# Fitting a helical minibinder to a response regulator domain

A surface that mixes charged and nonpolar groups poses an awkward chemical problem: a binder must cover the nonpolar parts without stripping water from charges it cannot pair. The target here, a bacterial response regulatory domain-containing protein, presented such a surface. One helix carried a phenylalanine between an acidic patch and a cluster of arginines, with loops alongside.

Target sequence: MTRILLVEDHEEIWDFLSRRLQRRGYEVILAHDGQDGVDKAKVAAPDIVLLDMNLPILDGWTAARTIRADPSIPRIPIIALTAHAMSGDREKTLAAGCDDYHAKPVDFSRLLGQIEALLPATATEAAAQ

Starting binder, 63 residues: PSMKEILLMKIRYYGKELGKTKEHIDTFGYFLSRAEQSDPKGDIEDTDDLMEILERYVKKLQQ

Here is the predicted structure of the unmutated complex.
């Protein structure tokens, strides 16, 4: 079962999004601040990270850089969830080490497509069957 | 009215009554956006989830 680490501090958002992801057969691991997200990226072995950029304690940009700088953490795909469209947020997000971005409000169909595109080749090859 | 229509009415009502801070206004905007994206025929599970989450949030604000 594919494991998604969802790093989001707003209960209303992570509750609804996790329910939708679980219905699609994903296991959802929750983290509620950037530091919790970094810790869980290290210990929970997720297949992909959905990372809100506006987080308390450690913001998402710093969390992404921290994940990428830690050699003990495998290179896990990261999709940034951003509140600000286009004014340099894309470049900043990619520079922090994220593999893609998704502007809020979340379009779930599009987000699923981004997730599937970033999953490991083995999982993609099996899904194509 | 449909469950989606009931949900939209509740979001608008509580948003007007309880949306005092920027955070509150943004959260009700989130509910509205999600409810409007629901299939008109109703993904009943999404509508039920949103109703439950909305009611919990409203309860928090009314404390």

The binder faced this site with its second and third helices. Each round made one mutation in the best design so far and was judged against that design. All structures and outcomes were predicted by computation, and none was tested by experiment.

## Round 1: Ile53Asn

Ile53Asn, in the binder's third helix, was expected to hurt. Isoleucine had rested against the target's Glu12, Asp15, Phe16 and Arg19, whereas the asparagine variant could not be placed reliably. A polar amide was probably a poor partner for the aromatic ring and the carbon stems of the charged residues. The starting design was retained.

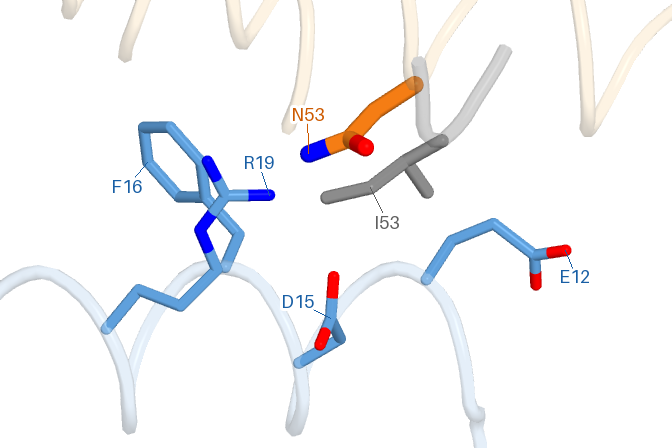
Ile53Asn, with the old side chain in gray, the new one in orange, and target residues Glu12, Asp15, Phe16 and Arg19 in blue. Dashes in these pictures mark polar contacts in a single prediction; the description keeps to bonds found in a majority of the models.

## Round 2: Ser38Leu

In a binder loop, Ser38Leu was expected to help greatly, and it was carried forward. Neither serine nor leucine touched the target consistently, although the binder's Tyr30 gained contact with the target's Glu12. Leucine may have steadied the binder's own fold, but the contacts alone did not explain so large an effect.

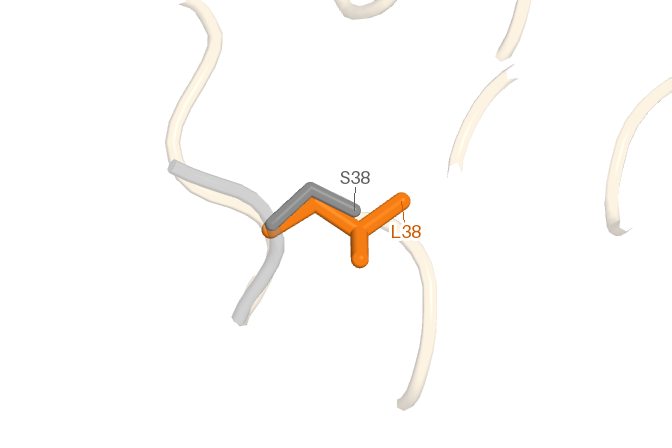
Ser38Leu, with no target residue near enough to be drawn.

## Round 3: Arg56Thr

The third-helix mutation Arg56Thr was expected to hurt badly. Arginine had formed salt bridges with the target's Glu11 and Asp15, despite lying near the like charge of target Arg19. With threonine, no dependable binding arrangement emerged. A short, neutral side chain presumably could neither reach the acidic patch nor complement it, and arginine stayed.

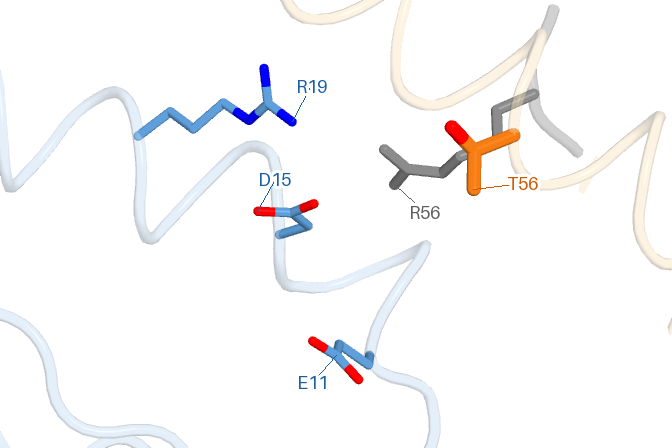
Arg56Thr beside the target's Glu11, Asp15 and Arg19.

## Round 4: Tyr30Trp

Tyr30Trp, in the second helix, was expected to help substantially. Tyrosine had lain against the target's Glu12 and Ile13; tryptophan kept both contacts and also reached Phe16. Its larger ring system probably covered the nonpolar center of the site more fully. The best design so far now carried Trp30 and Leu38.

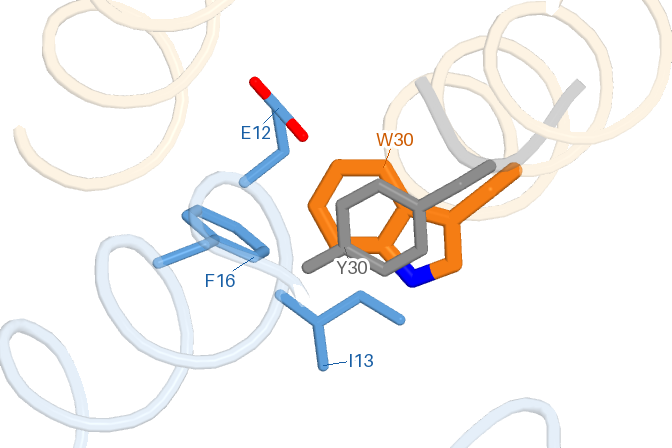
Tyr30Trp with target residues Glu12, Ile13 and Phe16.

## Round 5: Asp49Ser

On the third helix, Asp49Ser was expected to hurt severely and was set aside. Aspartate had touched the target's Phe16 and Arg19 while forming salt bridges with Arg19 and Arg23. The serine variant found no convincing position, plausibly because a small hydroxyl group could not balance the arginines' charge.

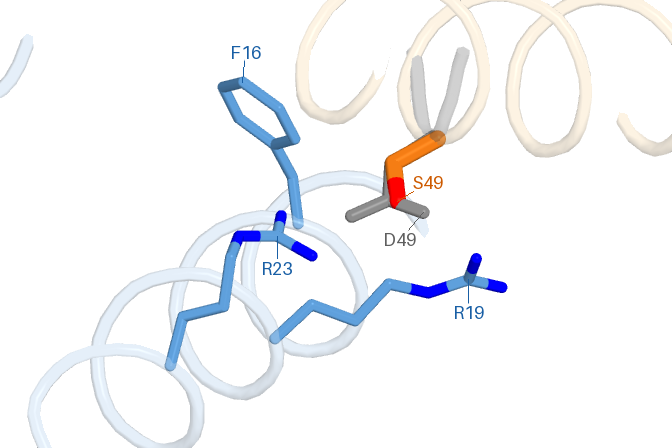
Asp49Ser laid onto the earlier design's pose, with target Phe16, Arg19 and Arg23.

## Round 6: Asp49Gln

Asp49Gln was also expected to hurt greatly. The binder adopted a different pose, in which glutamine lay against the target's Lys42 in place of aspartate's partners Phe16, Arg19 and Arg23. A longer polar side chain apparently could not hold the original arrangement without a negative charge, and the mutation was dropped.

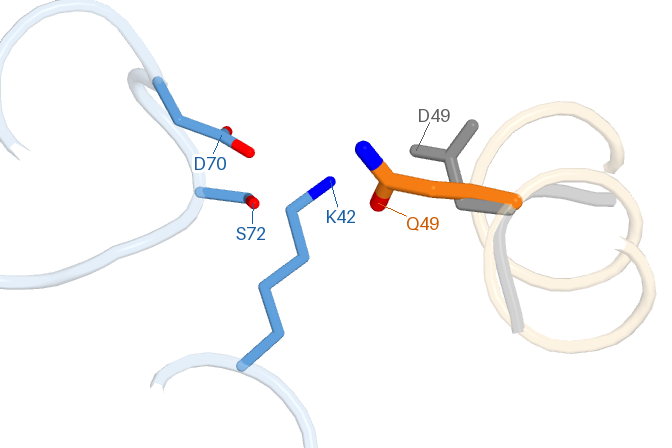
Asp49Gln with the old binder laid onto the new pose, showing target Lys42, Asp70 and Ser72.

## Round 7: Asp49Asn

At the same position, Asp49Asn was expected to hurt badly as well. Asparagine nearly matches aspartate in shape but cannot form its salt bridges to target Arg19 and Arg23, and the variant had no reliable placement. Together, the three neutral replacements pointed to charge as the property that mattered. Asp49 remained.

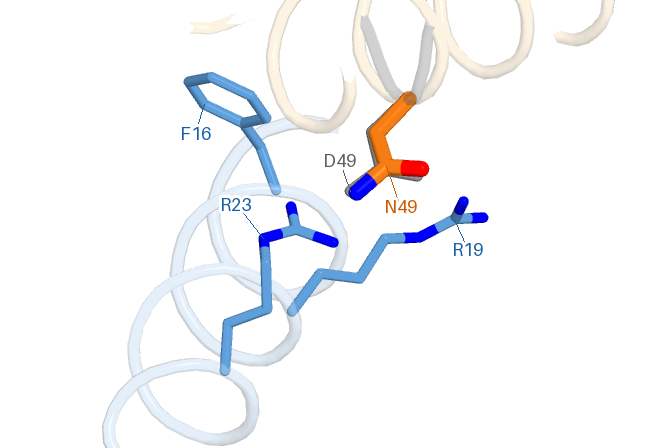
Asp49Asn superimposed on the earlier design's pose, near target Phe16, Arg19 and Arg23.

## Round 8: Asp46Trp

Asp46Trp, one turn earlier in the third helix, was expected to hurt severely and was discarded. Aspartate had fitted against the target's Phe16 and Arg20 and paired its charge with Arg20 and Arg23. Tryptophan left the binding mode uncertain. Lost charge, added bulk or both could have been responsible.

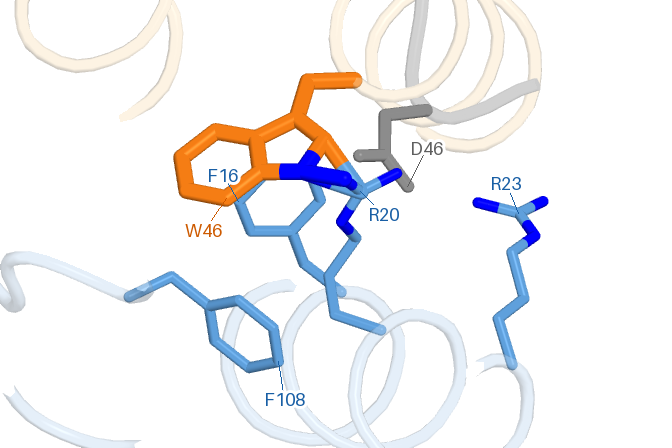
Asp46Trp among target residues Phe16, Arg20, Arg23 and Phe108.

## Round 9: Arg56His

The mutation Arg56His was expected to hurt greatly, so arginine was kept. Where arginine had bridged to the target's Glu11 and Asp15, histidine gave no trustworthy complex. Histidine is shorter and mostly uncharged at neutral pH, so this result, like that for threonine, suggested a need for reach and positive charge.

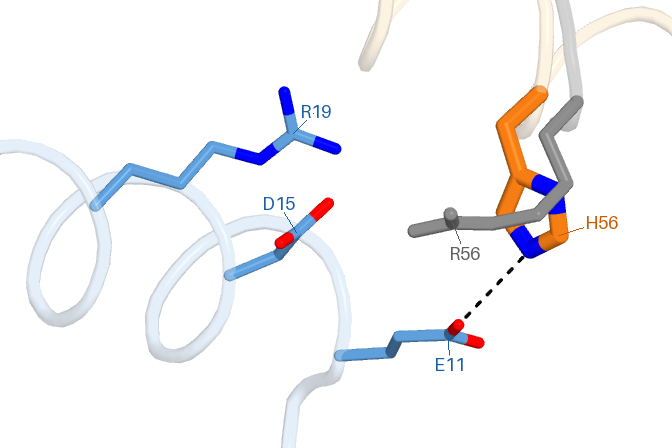
Arg56His with the target's Glu11, Asp15 and Arg19.

## Round 10: Leu50Met

Leu50Met, in the third helix, was expected to make little difference. Both side chains touched the target's Phe16, while the binder's Arg34 traded contact with that ring for contact with target Pro105. Either nonpolar residue seemed adequate here, and leucine stayed.

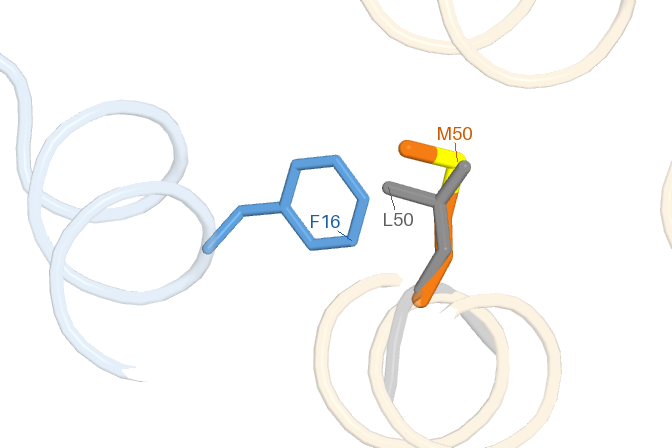
Leu50Met next to target Phe16.

## Round 11: Glu45Ala

Near the start of the third helix, Glu45Ala was expected to be roughly neutral and was not adopted. Alanine still touched the target's Arg23 but lost glutamate's salt bridge to it. That bridge may have been dispensable because the binder's Asp46 and Asp49 already paired with the same arginine.

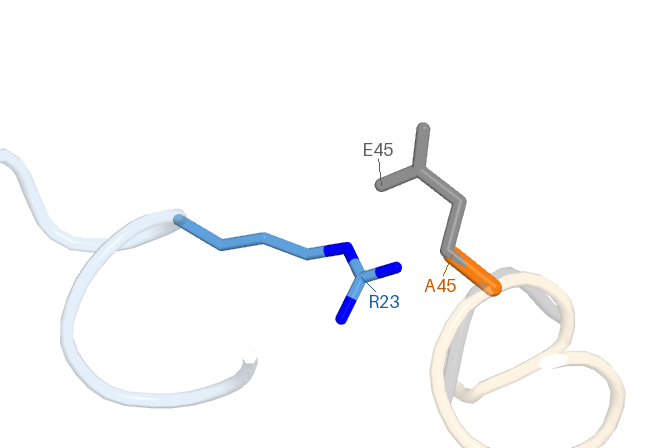
Glu45Ala beside target Arg23.

## Round 12: Arg34Gln

Arg34Gln, in the second helix, was expected to help. Like arginine, glutamine lay against the target's Phe16 and hydrogen-bonded to the backbone of Val106. The gains appeared nearby: binder Ser33 met target Pro105, and binder Gln37 formed hydrogen bonds to the target backbone at Val106 and Phe108.

A shorter, neutral side chain may have let the helix settle closer to this part of the target. Gln34 joined Trp30 and Leu38 in the best design so far.

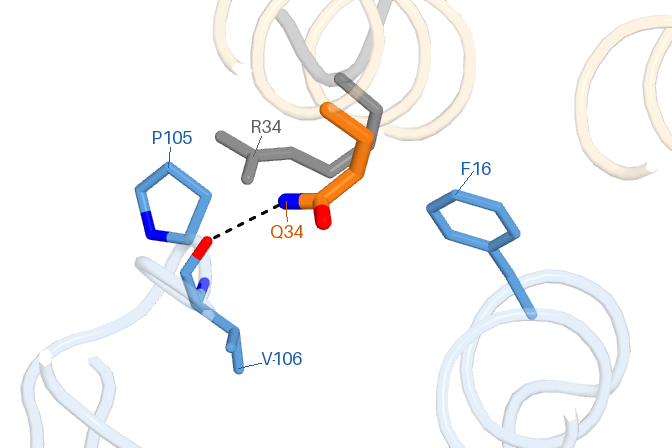
Arg34Gln with target residues Phe16, Pro105 and Val106.

## Round 13: Trp30Tyr

The reversal Trp30Tyr was expected to hurt substantially. Tyrosine touched the target's Ile13, Phe16 and Val106 but lacked tryptophan's contact with Glu12. Binder Thr27 also lost its hold on target His10, and binder Gln37 its hydrogen bond to target Phe108. Reaching Phe16 was thus apparently not enough; tryptophan, which was retained, probably helped seat the whole helix.

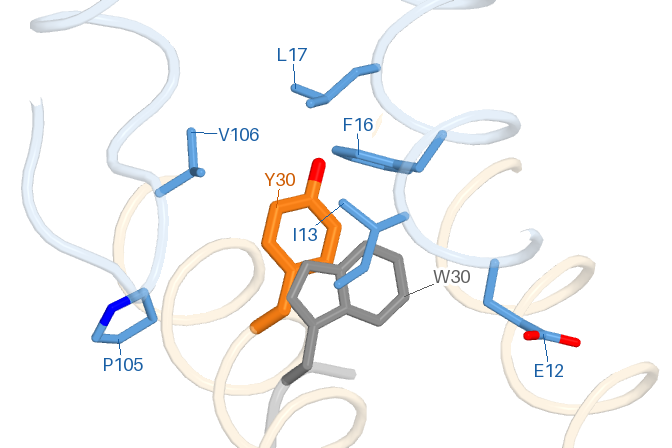
Trp30Tyr amid target Glu12, Ile13, Phe16, Leu17, Pro105 and Val106.

## Round 14: Ser33Val

In the second helix, Ser33Val was expected to hurt badly. Serine had sat against the target's Pro105, but the valine variant could not be positioned with confidence. Its branched side chain may have crowded a close approach or disturbed the helix. Serine was kept.

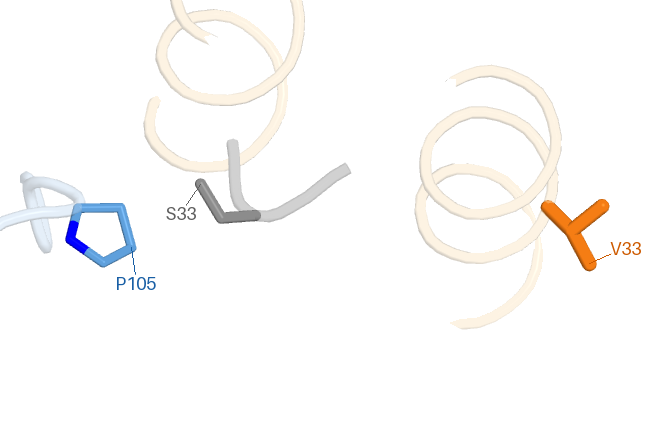
Ser33Val laid onto the earlier design's pose, beside target Pro105.

## Round 15: Asp48Glu

Asp48Glu, in the third helix, was expected neither to help nor to hurt appreciably. Neither residue made lasting contact with the target, so lengthening the side chain while keeping its charge probably changed little at the interface. Aspartate remained.

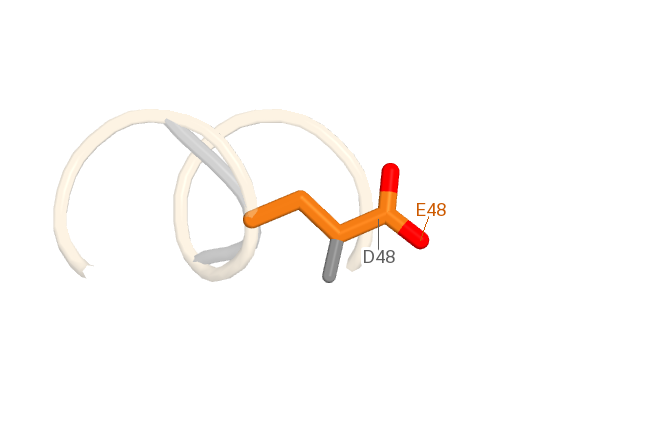
Asp48Glu, with no target residue within drawing range.

## Round 16: Trp30Arg

Trp30Arg was expected to hurt severely and was rejected. Tryptophan had covered the target's Glu12, Ile13 and Phe16, whereas arginine found no consistent partner. The binder shifted, separating its Thr27 from target His10 and breaking the hydrogen bond from its Gln34 to target Val106. A flexible, charged chain seemed a poor substitute for a broad aromatic face.

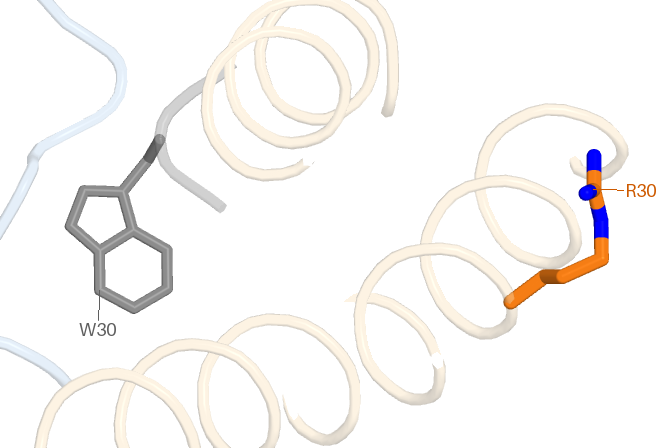
Trp30Arg with the old binder laid onto the new pose and no target residue close enough to show.

## Round 17: Thr27Ser

The second-helix mutation Thr27Ser was expected to hurt greatly. Threonine had both touched and hydrogen-bonded to the target's His10. Serine retained a hydroxyl group, yet gave no dependable complex, suggesting that threonine's methyl group supplied packing or oriented the hydrogen bond. Threonine stayed.

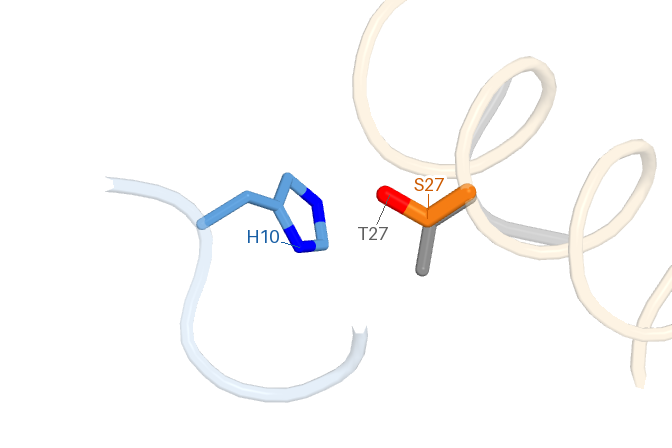
Thr27Ser next to target His10.

## The final design and the target's preferences

The best design overall came from round 12 and combined Ser38Leu, Tyr30Trp and Arg34Gln. It ranked far above the start, and its interface was predicted with confidence.

Final sequence: PSMKEILLMKIRYYGKELGKTKEHIDTFGWFLSQAEQLDPKGDIEDTDDLMEILERYVKKLQQ

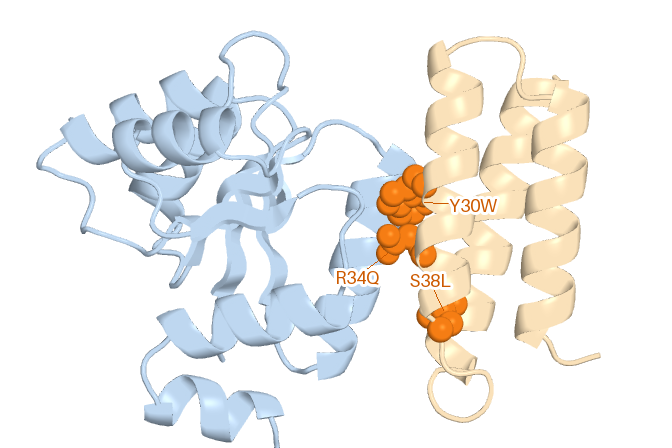
The whole final complex, with the target in pale blue, the binder in pale orange and the side chains that differ from the start as orange spheres.

At the center of the site, the predictions favored nonpolar cover for the target's Phe16: tryptophan at binder position 30, isoleucine at 53, and leucine or methionine at 50. On either side they favored complementary charge, with binder Asp46 and Asp49 facing the target's arginines and binder Arg56 reaching its Glu11 and Asp15.

Along the target's loops, the favored side chains were neutral and polar: binder Thr27 against His10, a small Ser33 against Pro105, and Gln34 and Gln37 bonding to the target backbone. Leucine was preferred to serine at binder position 38 despite making no steady contact, while positions 45 and 48 tolerated the changes tried.

The predictions argued against neutralizing binder positions 46, 49 or 56, placing a polar amide at 53, exchanging Trp30 for tyrosine or arginine, branching the side chain at 33, or removing the methyl group of Thr27.